A phenylalanine on a helix of MreB, the actin-like protein that helps determine bacterial cell shape, lies against the first helix of a 90-residue minibinder. The site continues across strands and glycine-rich loops to another helix bearing isoleucine and charged side chains. All structures and outcomes here are computed predictions; no binding was measured.

The target, MreB: MSNYSMSSIRKMLSGDIAIDLGTANTLIWMKNQEVVLNEPSIVARDKITNKIIAVGKEAKAMLGRTHKGIETVRPLRDGVIADYKMADAMIRGFIRKLNMSRIARPRIVICIPSGRTDVEQRAVKESAEHANASEVYLIEEPMAAAIGIGIDVNGPVGSMVVDIGGGTTEIAVISLNGIGALETINTAGDEQTESIVQWFKDHHKLAIGERTAEEIKCTVGSAVRTSGKSIAVKGLDLITGIPKTVQVSSDEIRQALSETVYQITAAIKRALDKTPPEHASDLIDFGIIMTGGGAQLKGLDEHIKNKTGLPVHVAEDPCYSVVKGTGIVLDSLKKFQNVLIQP

The starting binder: RSDAMLDWQLRRFEHVARRFARSGSPRDRRYFAEGIDTFLDFMEFFPRPGQRYYAEQYARYLERFAGRFSSEEVDEWRRRFRRVAEAARR

A model of the two together, with the target as the first chain:
Amino acid sequence: MSNYSMSSIRKMLSGDIAIDLGTANTLIWMKNQEVVLNEPSIVARDKITNKIIAVGKEAKAMLGRTHKGIETVRPLRDGVIADYKMADAMIRGFIRKLNMSRIARPRIVICIPSGRTDVEQRAVKESAEHANASEVYLIEEPMAAAIGIGIDVNGPVGSMVVDIGGGTTEIAVISLNGIGALETINTAGDEQTESIVQWFKDHHKLAIGERTAEEIKCTVGSAVRTSGKSIAVKGLDLITGIPKTVQVSSDEIRQALSETVYQITAAIKRALDKTPPEHASDLIDFGIIMTGGGAQLKGLDEHIKNKTGLPVHVAEDPCYSVVKGTGIVLDSLKKFQNVLIQP
Amino acid sequence: RSDAMLDWQLRRFEHVARRFARSGSPRDRRYFAEGIDTFLDFMEFFPRPGQRYYAEQYARYLERFAGRFSSEEVDEWRRRFRRVAEAARR
């Protein structure tokens, strides 16, 4: 019975946790339960007492209804921890939402965006430790994405992974358990949606909600020219204050998205410029793999193929590549020791 | 019916297999083994429709190179490929 140490008993009594800690959204995966949490990376606090009122979906709902006493914060904005105290509260709040047993001491693997400082990395680890973790490991987002796509990251064949999340786009070449040619920009799925909101404000004097803009993006949004079909869009007329409907073509929505598409494509080109020559043949043969929710923009793969001349593929279930990769790492920590961020 | 991502992964693995066939080196043997393990680990963790076909394709490569590995390694891989192929019936 050498297998039944106290560490083994705690593991049997708890569910281990994989966390995709994104700038816009946080996803948590547990073995045999799949994704158990998918919430915005937002905290609401009382401005006077600094007491935490809500995290995640509840905090995001307060954005449109907050007045004088409540502040909403995105603790992980722009690829940095902008507010360590709020980031701590958010991470611990999300773990508490899992309603785990009080005696649970889970192992936790957390995926974080690339380029985090040692101080930021330690802050994330400490937050998970304070939430009763027995072990905490960190992995960089491009590596987790590659693993979640099913790439053999230890192999010699280079893979360019483009992860278009909610708040950041990360681009990397993965081979030999390493990340190369790294580019990170703050233009991703949320900026795609926001560009539509801004377009209606500027060109139609029409206020539309984020949910409406997201629906437009998912239904008629495209990075390339389409049939030009007209759609009816309802919102609040900013001149009169009365609801109105405007007719717009799908090509107008393409124009609304065009700056975000350009920025992502430019970042890919910068990453290609930094790619070692030995991986250039791999990219010619196997191309670019896109993942993340923003990769689902219609025609984005075609646009990038046209601008780079490389094959472009979109991952299966692209919203979940990162958390799936983090979950695989959690299940096989010995195998993946070389991809974990070293203390 | 084919799966574009699994086709892409198979083509990448075939590149690794061809390198091993040419070199016979311990390094390329390791990369071949890791490619097999990566496919099996991924399919065991995230089963999906059509995976039987791909398990069969990787298993053909395993059988082609079985003499380069111990019988214990090959037998364990054979068991895993069978499990992955059988799981696809859902």

Each trial makes one or more substitutions in the incumbent, the best design so far.

Which binds MreB more strongly, Phe46Tyr+Arg48Ala or the starting design?

Neither; they are predicted to be equivalent, and the start remains the incumbent. In the loop after binder helix 2, Tyr46 keeps the phenylalanine's contacts with target Lys324 and Ile328, adding hydrogen bonds to Trp29 and the Lys324 backbone. Ala48 gives up the arginine's contact with target Glu316. The changes may cancel, or both may matter little.

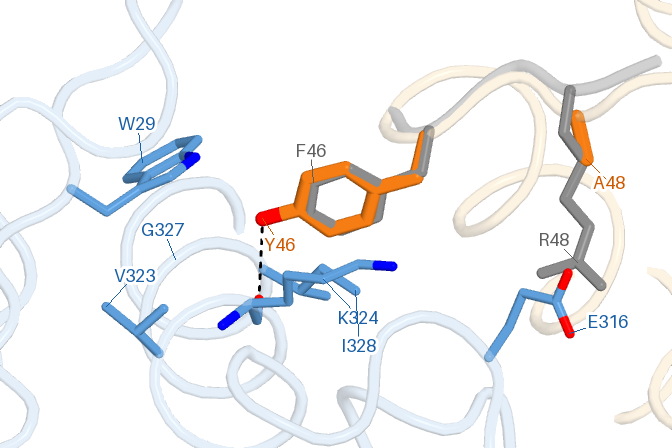
Phe46Tyr+Arg48Ala, with old side chains in gray, new ones in orange and target residues, including Trp29, Glu316, Lys324 and Ile328, in blue. Dashes in these pictures mark polar contacts in a single prediction; the text goes by what most predictions agree on, which may be fewer bonds.

Is Tyr31Ile expected to keep, gain or lose binding?

It is expected to lose a great deal, so the tyrosine stays. On binder helix 2, Tyr31 rests against target Gly155, Pro156 and Leu176, whereas isoleucine reaches only Pro156. Binder Arg27 picks up Pro156, but Arg12 loses its hydrogen bonds to the target backbone at Val157 and Gly158, and binder Phe42 leaves Gly148. A short, branched side chain probably cannot cover these loops as a flat ring does.

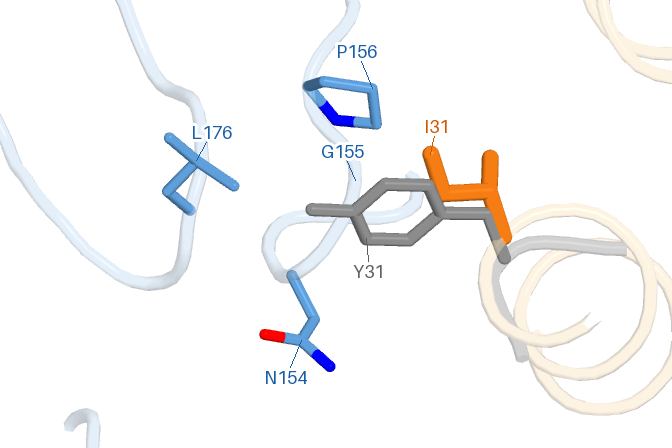
Tyr31Ile beside target Gly155, Pro156 and Leu176.

How does Phe46Tyr alone alter recognition of the target?

Predicted recognition is essentially unchanged, and the incumbent stands. The ring still meets target Lys324 and Ile328, now also touching Trp29 and hydrogen bonding to the Lys324 backbone. The hydroxyl may only be trading bonds with water for a bond with protein.

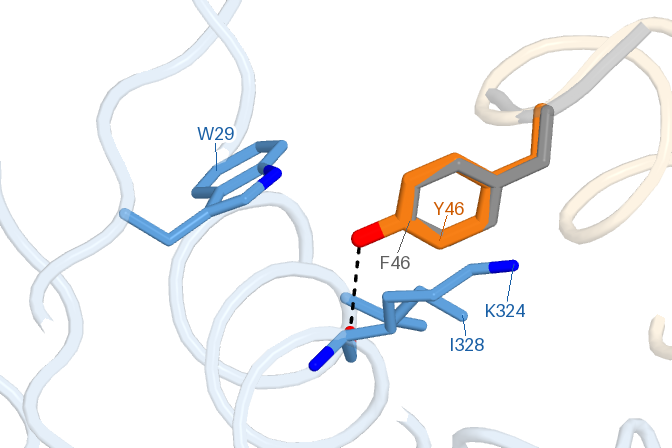
Phe46Tyr beside target Trp29, Lys324 and Ile328.

Which binds more strongly, Phe45Met or the incumbent?

The variant is predicted to be stronger and becomes the incumbent. At the end of binder helix 2, methionine retains contact with target Trp29, Ile328 and Asp331 but not Gly327, while binder Thr38 loses its hydrogen bond to target Asp152. A flexible chain may settle more comfortably here, though the contacts alone do not explain the gain.

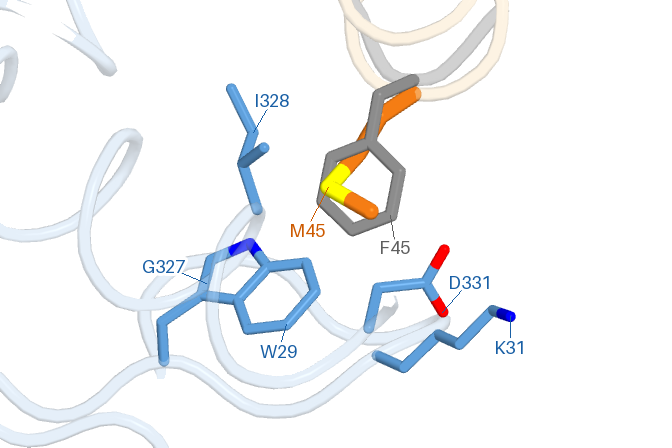
Phe45Met among target Trp29, Gly327, Ile328 and Asp331.

Should we expect Glu34Ser to keep, gain or lose binding?

A gain is predicted, and the substitution is carried forward. Glu34, on binder helix 2, hydrogen bonds to target Asn154 but puts its negative charge near Asp152. Serine hydrogen bonds to both, and binder Thr38 and the Gly35 backbone now bond to Asp152 too. Removing the repulsion plausibly lets the helix settle against this loop.

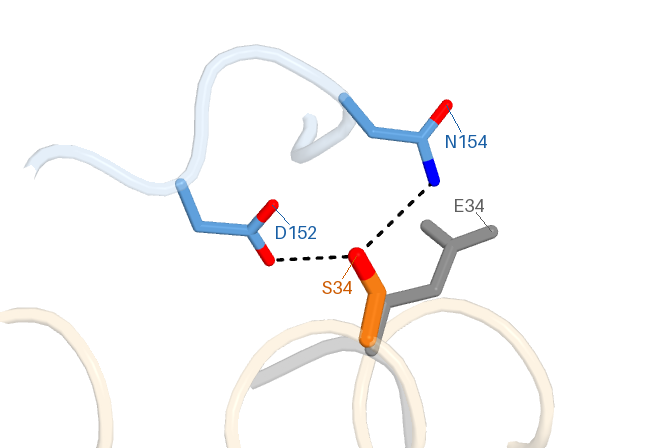
Glu34Ser beside target Asp152 and Asn154.

What does Phe42Val do to recognition?

It makes little predicted difference, and Phe42 stays. From binder helix 2, the ring lies across target Gly148, Ile149, Gly150 and Ile328; valine only grazes Ile147, Gly150 and Ile328. Binder Phe46 gains contact with target Trp29, which might offset the lost packing.

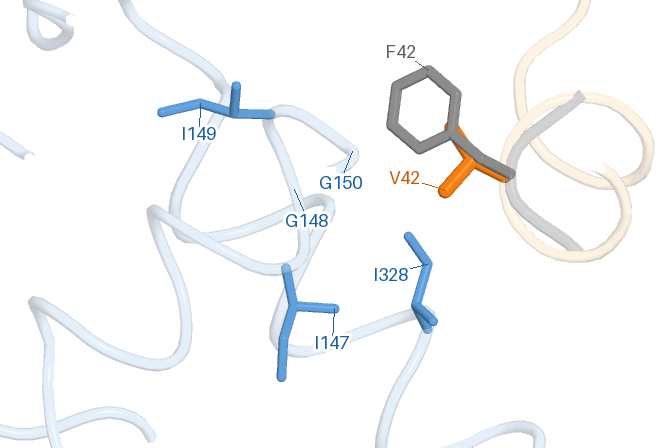
Phe42Val with target Ile147 through Gly150, and Ile328.

Between Trp8Leu+Asp41Ile and the incumbent, which binds more strongly?

The variant is modelled as stronger, and both substitutions are adopted. On binder helix 1, leucine keeps the tryptophan's contacts with target Ile289 and His313, loses Ile151, and packs against Phe286 instead of bonding to its backbone. On helix 2, isoleucine replaces a salt bridge to target Lys335 with packing, which lysine's long carbon chain allows. Binder Ser34 gains a hydrogen bond to Lys335 and packing against Asn154, while binder Met5 shifts from target Ala315 to Ile149. Neither substitution can be credited alone.

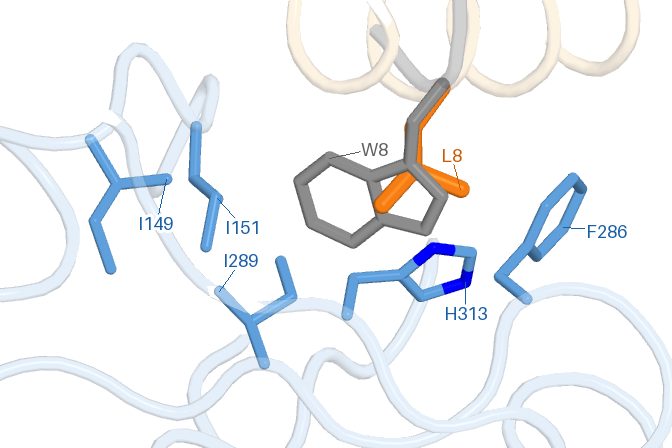
Trp8Leu among target Ile151, Phe286, Ile289 and His313.

Would Tyr31Arg+Phe46Gln keep, gain or lose binding?

It is predicted to lose binding and is set aside. Binder Arg31 touches target Pro156 but misses Leu176, which the tyrosine reaches. Binder Gln46 stays against target Lys324 and hydrogen bonds to it, but leaves Ile328. Both positions surrender a hydrophobic contact, so either could be responsible.

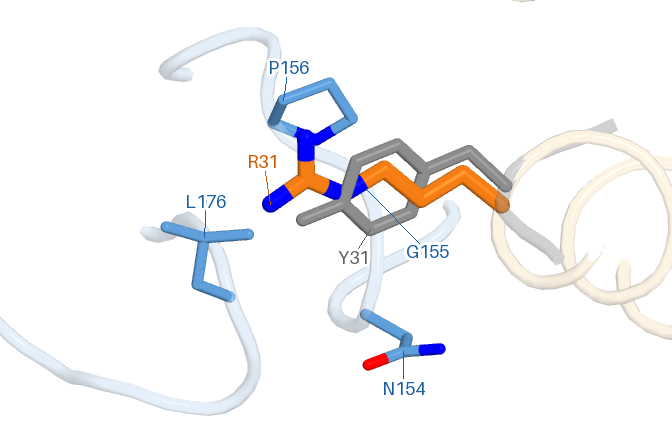
Tyr31Arg beside target Pro156 and Leu176.

How does His15Phe affect recognition?

Computed recognition is about the same, so histidine remains. On binder helix 1, His15 touches target Val157 and Phe286, while phenylalanine touches only Val157. A more hydrophobic ring apparently finds nothing extra here.

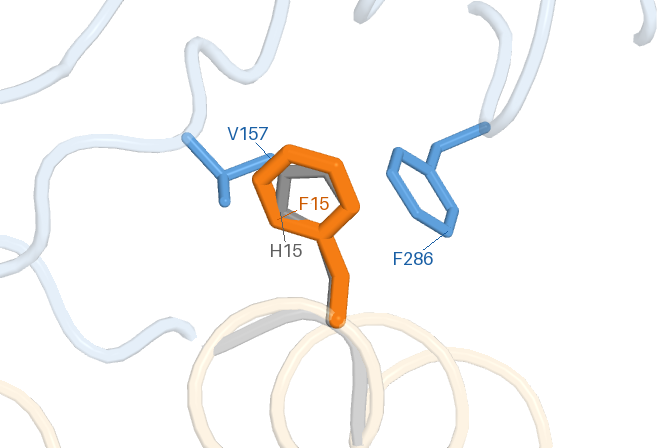
His15Phe beside target Val157 and Phe286.

Which is the stronger binder, Ile41Trp+Phe46Ala or the incumbent?

The incumbent is predicted to be far stronger and is retained. Binder Trp41 keeps contact with target Lys335 and adds Phe336, but Ala46 has no lasting hold on the target, abandoning Lys324 and Ile328. Binder Phe42 also leaves Ile328, and Ser34 loses its bond to Lys335. Uncovering Ile328 is a plausible cause, although the tryptophan's bulk could also be at fault.

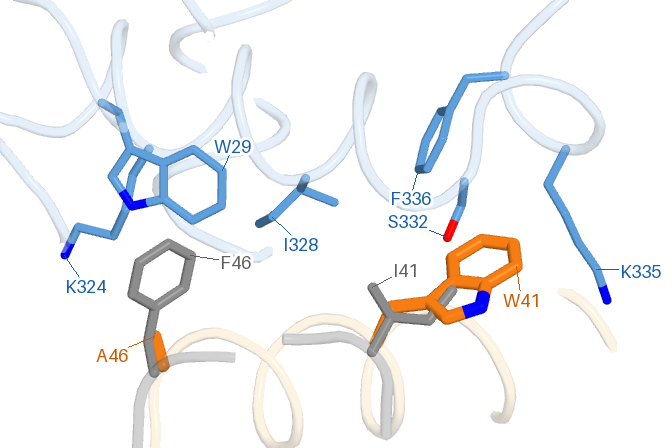
Ile41Trp+Phe46Ala with target Lys324, Ile328, Lys335 and Phe336.

Is Ser34Thr likely to keep, gain or lose binding?

It is expected to keep it, without displacing serine. Threonine preserves the hydrogen bond to target Asp152 and the packing against Asn154, but drops the bonds to Asn154 and Lys335. This suggests that a small, uncharged partner for Asp152 matters more than those other bonds.

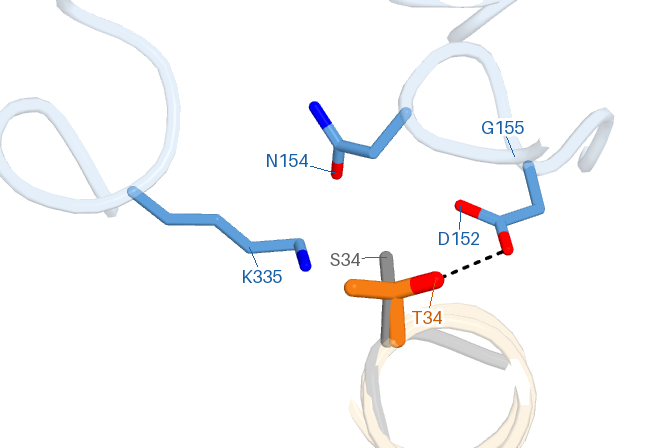
Ser34Thr beside target Asp152, Asn154 and Lys335.

How does Met45Tyr change the way the binder recognises MreB?

Modelled recognition holds level, and methionine stays. Tyrosine keeps the contacts with target Trp29, Ile328 and Asp331, adds Lys31 and Gly327, and hydrogen bonds to Trp29 and the Gly327 backbone. Binder Ile41 also reaches target Ser332. The richer contacts bring no evident benefit, but they suggest there is room for a ring here.

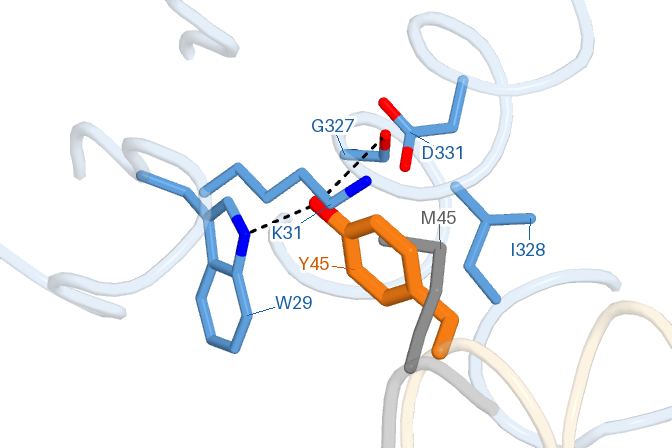
Met45Tyr among target Trp29, Lys31, Gly327, Ile328 and Asp331.

Does Tyr31Phe+Phe46Leu or the incumbent bind more strongly?

They look equivalent in the prediction, so the incumbent stands. Binder Phe31 covers target Pro156 and Leu176 as tyrosine does, and touches Gly155 too. Binder Leu46 preserves the packing against target Lys324 and Ile328. Unless opposing effects cancel, position 31 can spare its hydroxyl and position 46 its ring.

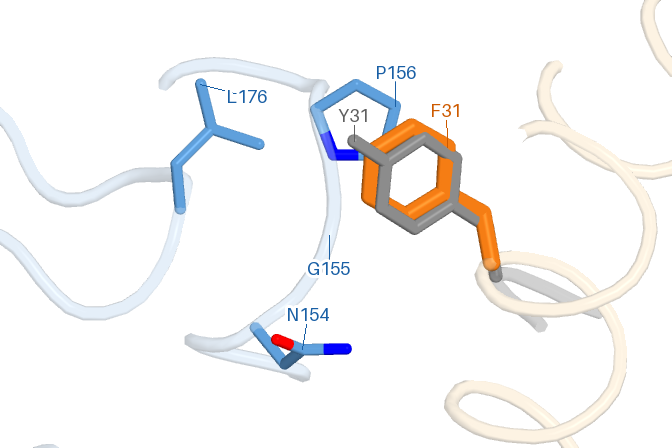
Tyr31Phe beside target Gly155, Pro156 and Leu176.

Is binding kept, gained or lost with Arg11Trp?

It is predicted to be kept, and the substitution is not adopted. On binder helix 1, arginine hydrogen bonds to the backbone of target Asp285 and leans on Phe286. Tryptophan packs against both without that bond, apparently an even exchange.

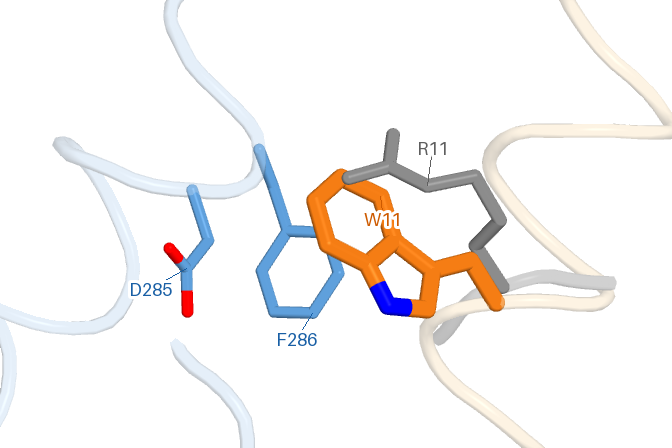
Arg11Trp beside target Asp285 and Phe286.

Which design comes out best overall?

It carries Trp8Leu+Glu34Ser+Asp41Ile+Phe45Met and is predicted to bind far better than the start, with a confidently modelled interface.

Its sequence: RSDAMLDLQLRRFEHVARRFARSGSPRDRRYFASGIDTFLIFMEMFPRPGQRYYAEQYARYLERFAGRFSSEEVDEWRRRFRRVAEAARR

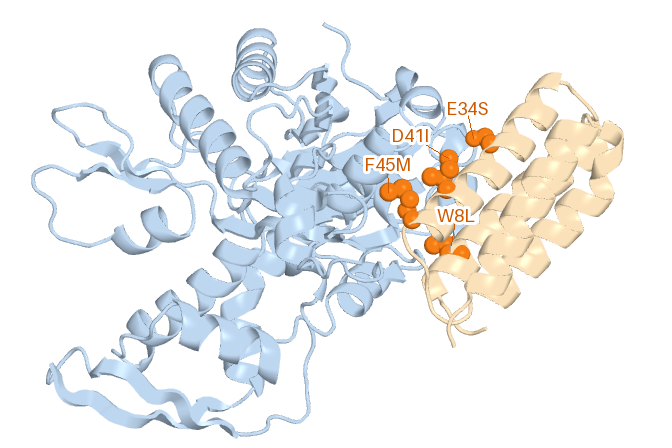
The whole final complex, with the target pale blue, the binder pale orange and side chains that differ from the start as orange spheres.

What does this target want from a binder?

On helix 1, the predictions favor a design with Met5 and Leu8 against target Ile289, and Leu8, Arg11, Arg12 and His15 around target Phe286. Tryptophan at 11 and phenylalanine at 15 are tolerated. Leu8 is supported only together with Ile41, which lies on helix 2 against target Lys335.

Elsewhere they favor an aromatic ring at binder position 31 over target Pro156 and Leu176, serine or threonine at 34 beside target Asp152, and methionine or tyrosine at 45 against target Trp29. Around target Ile328, position 42 accepts phenylalanine or valine, while 46 seems to need a sizeable hydrophobic side chain such as phenylalanine, tyrosine or leucine.

The predictions argue against a negative charge at 34 and isoleucine at 31. Less certainly, since they come only in pairs, they disfavor arginine at 31, tryptophan at 41 and glutamine or alanine at 46.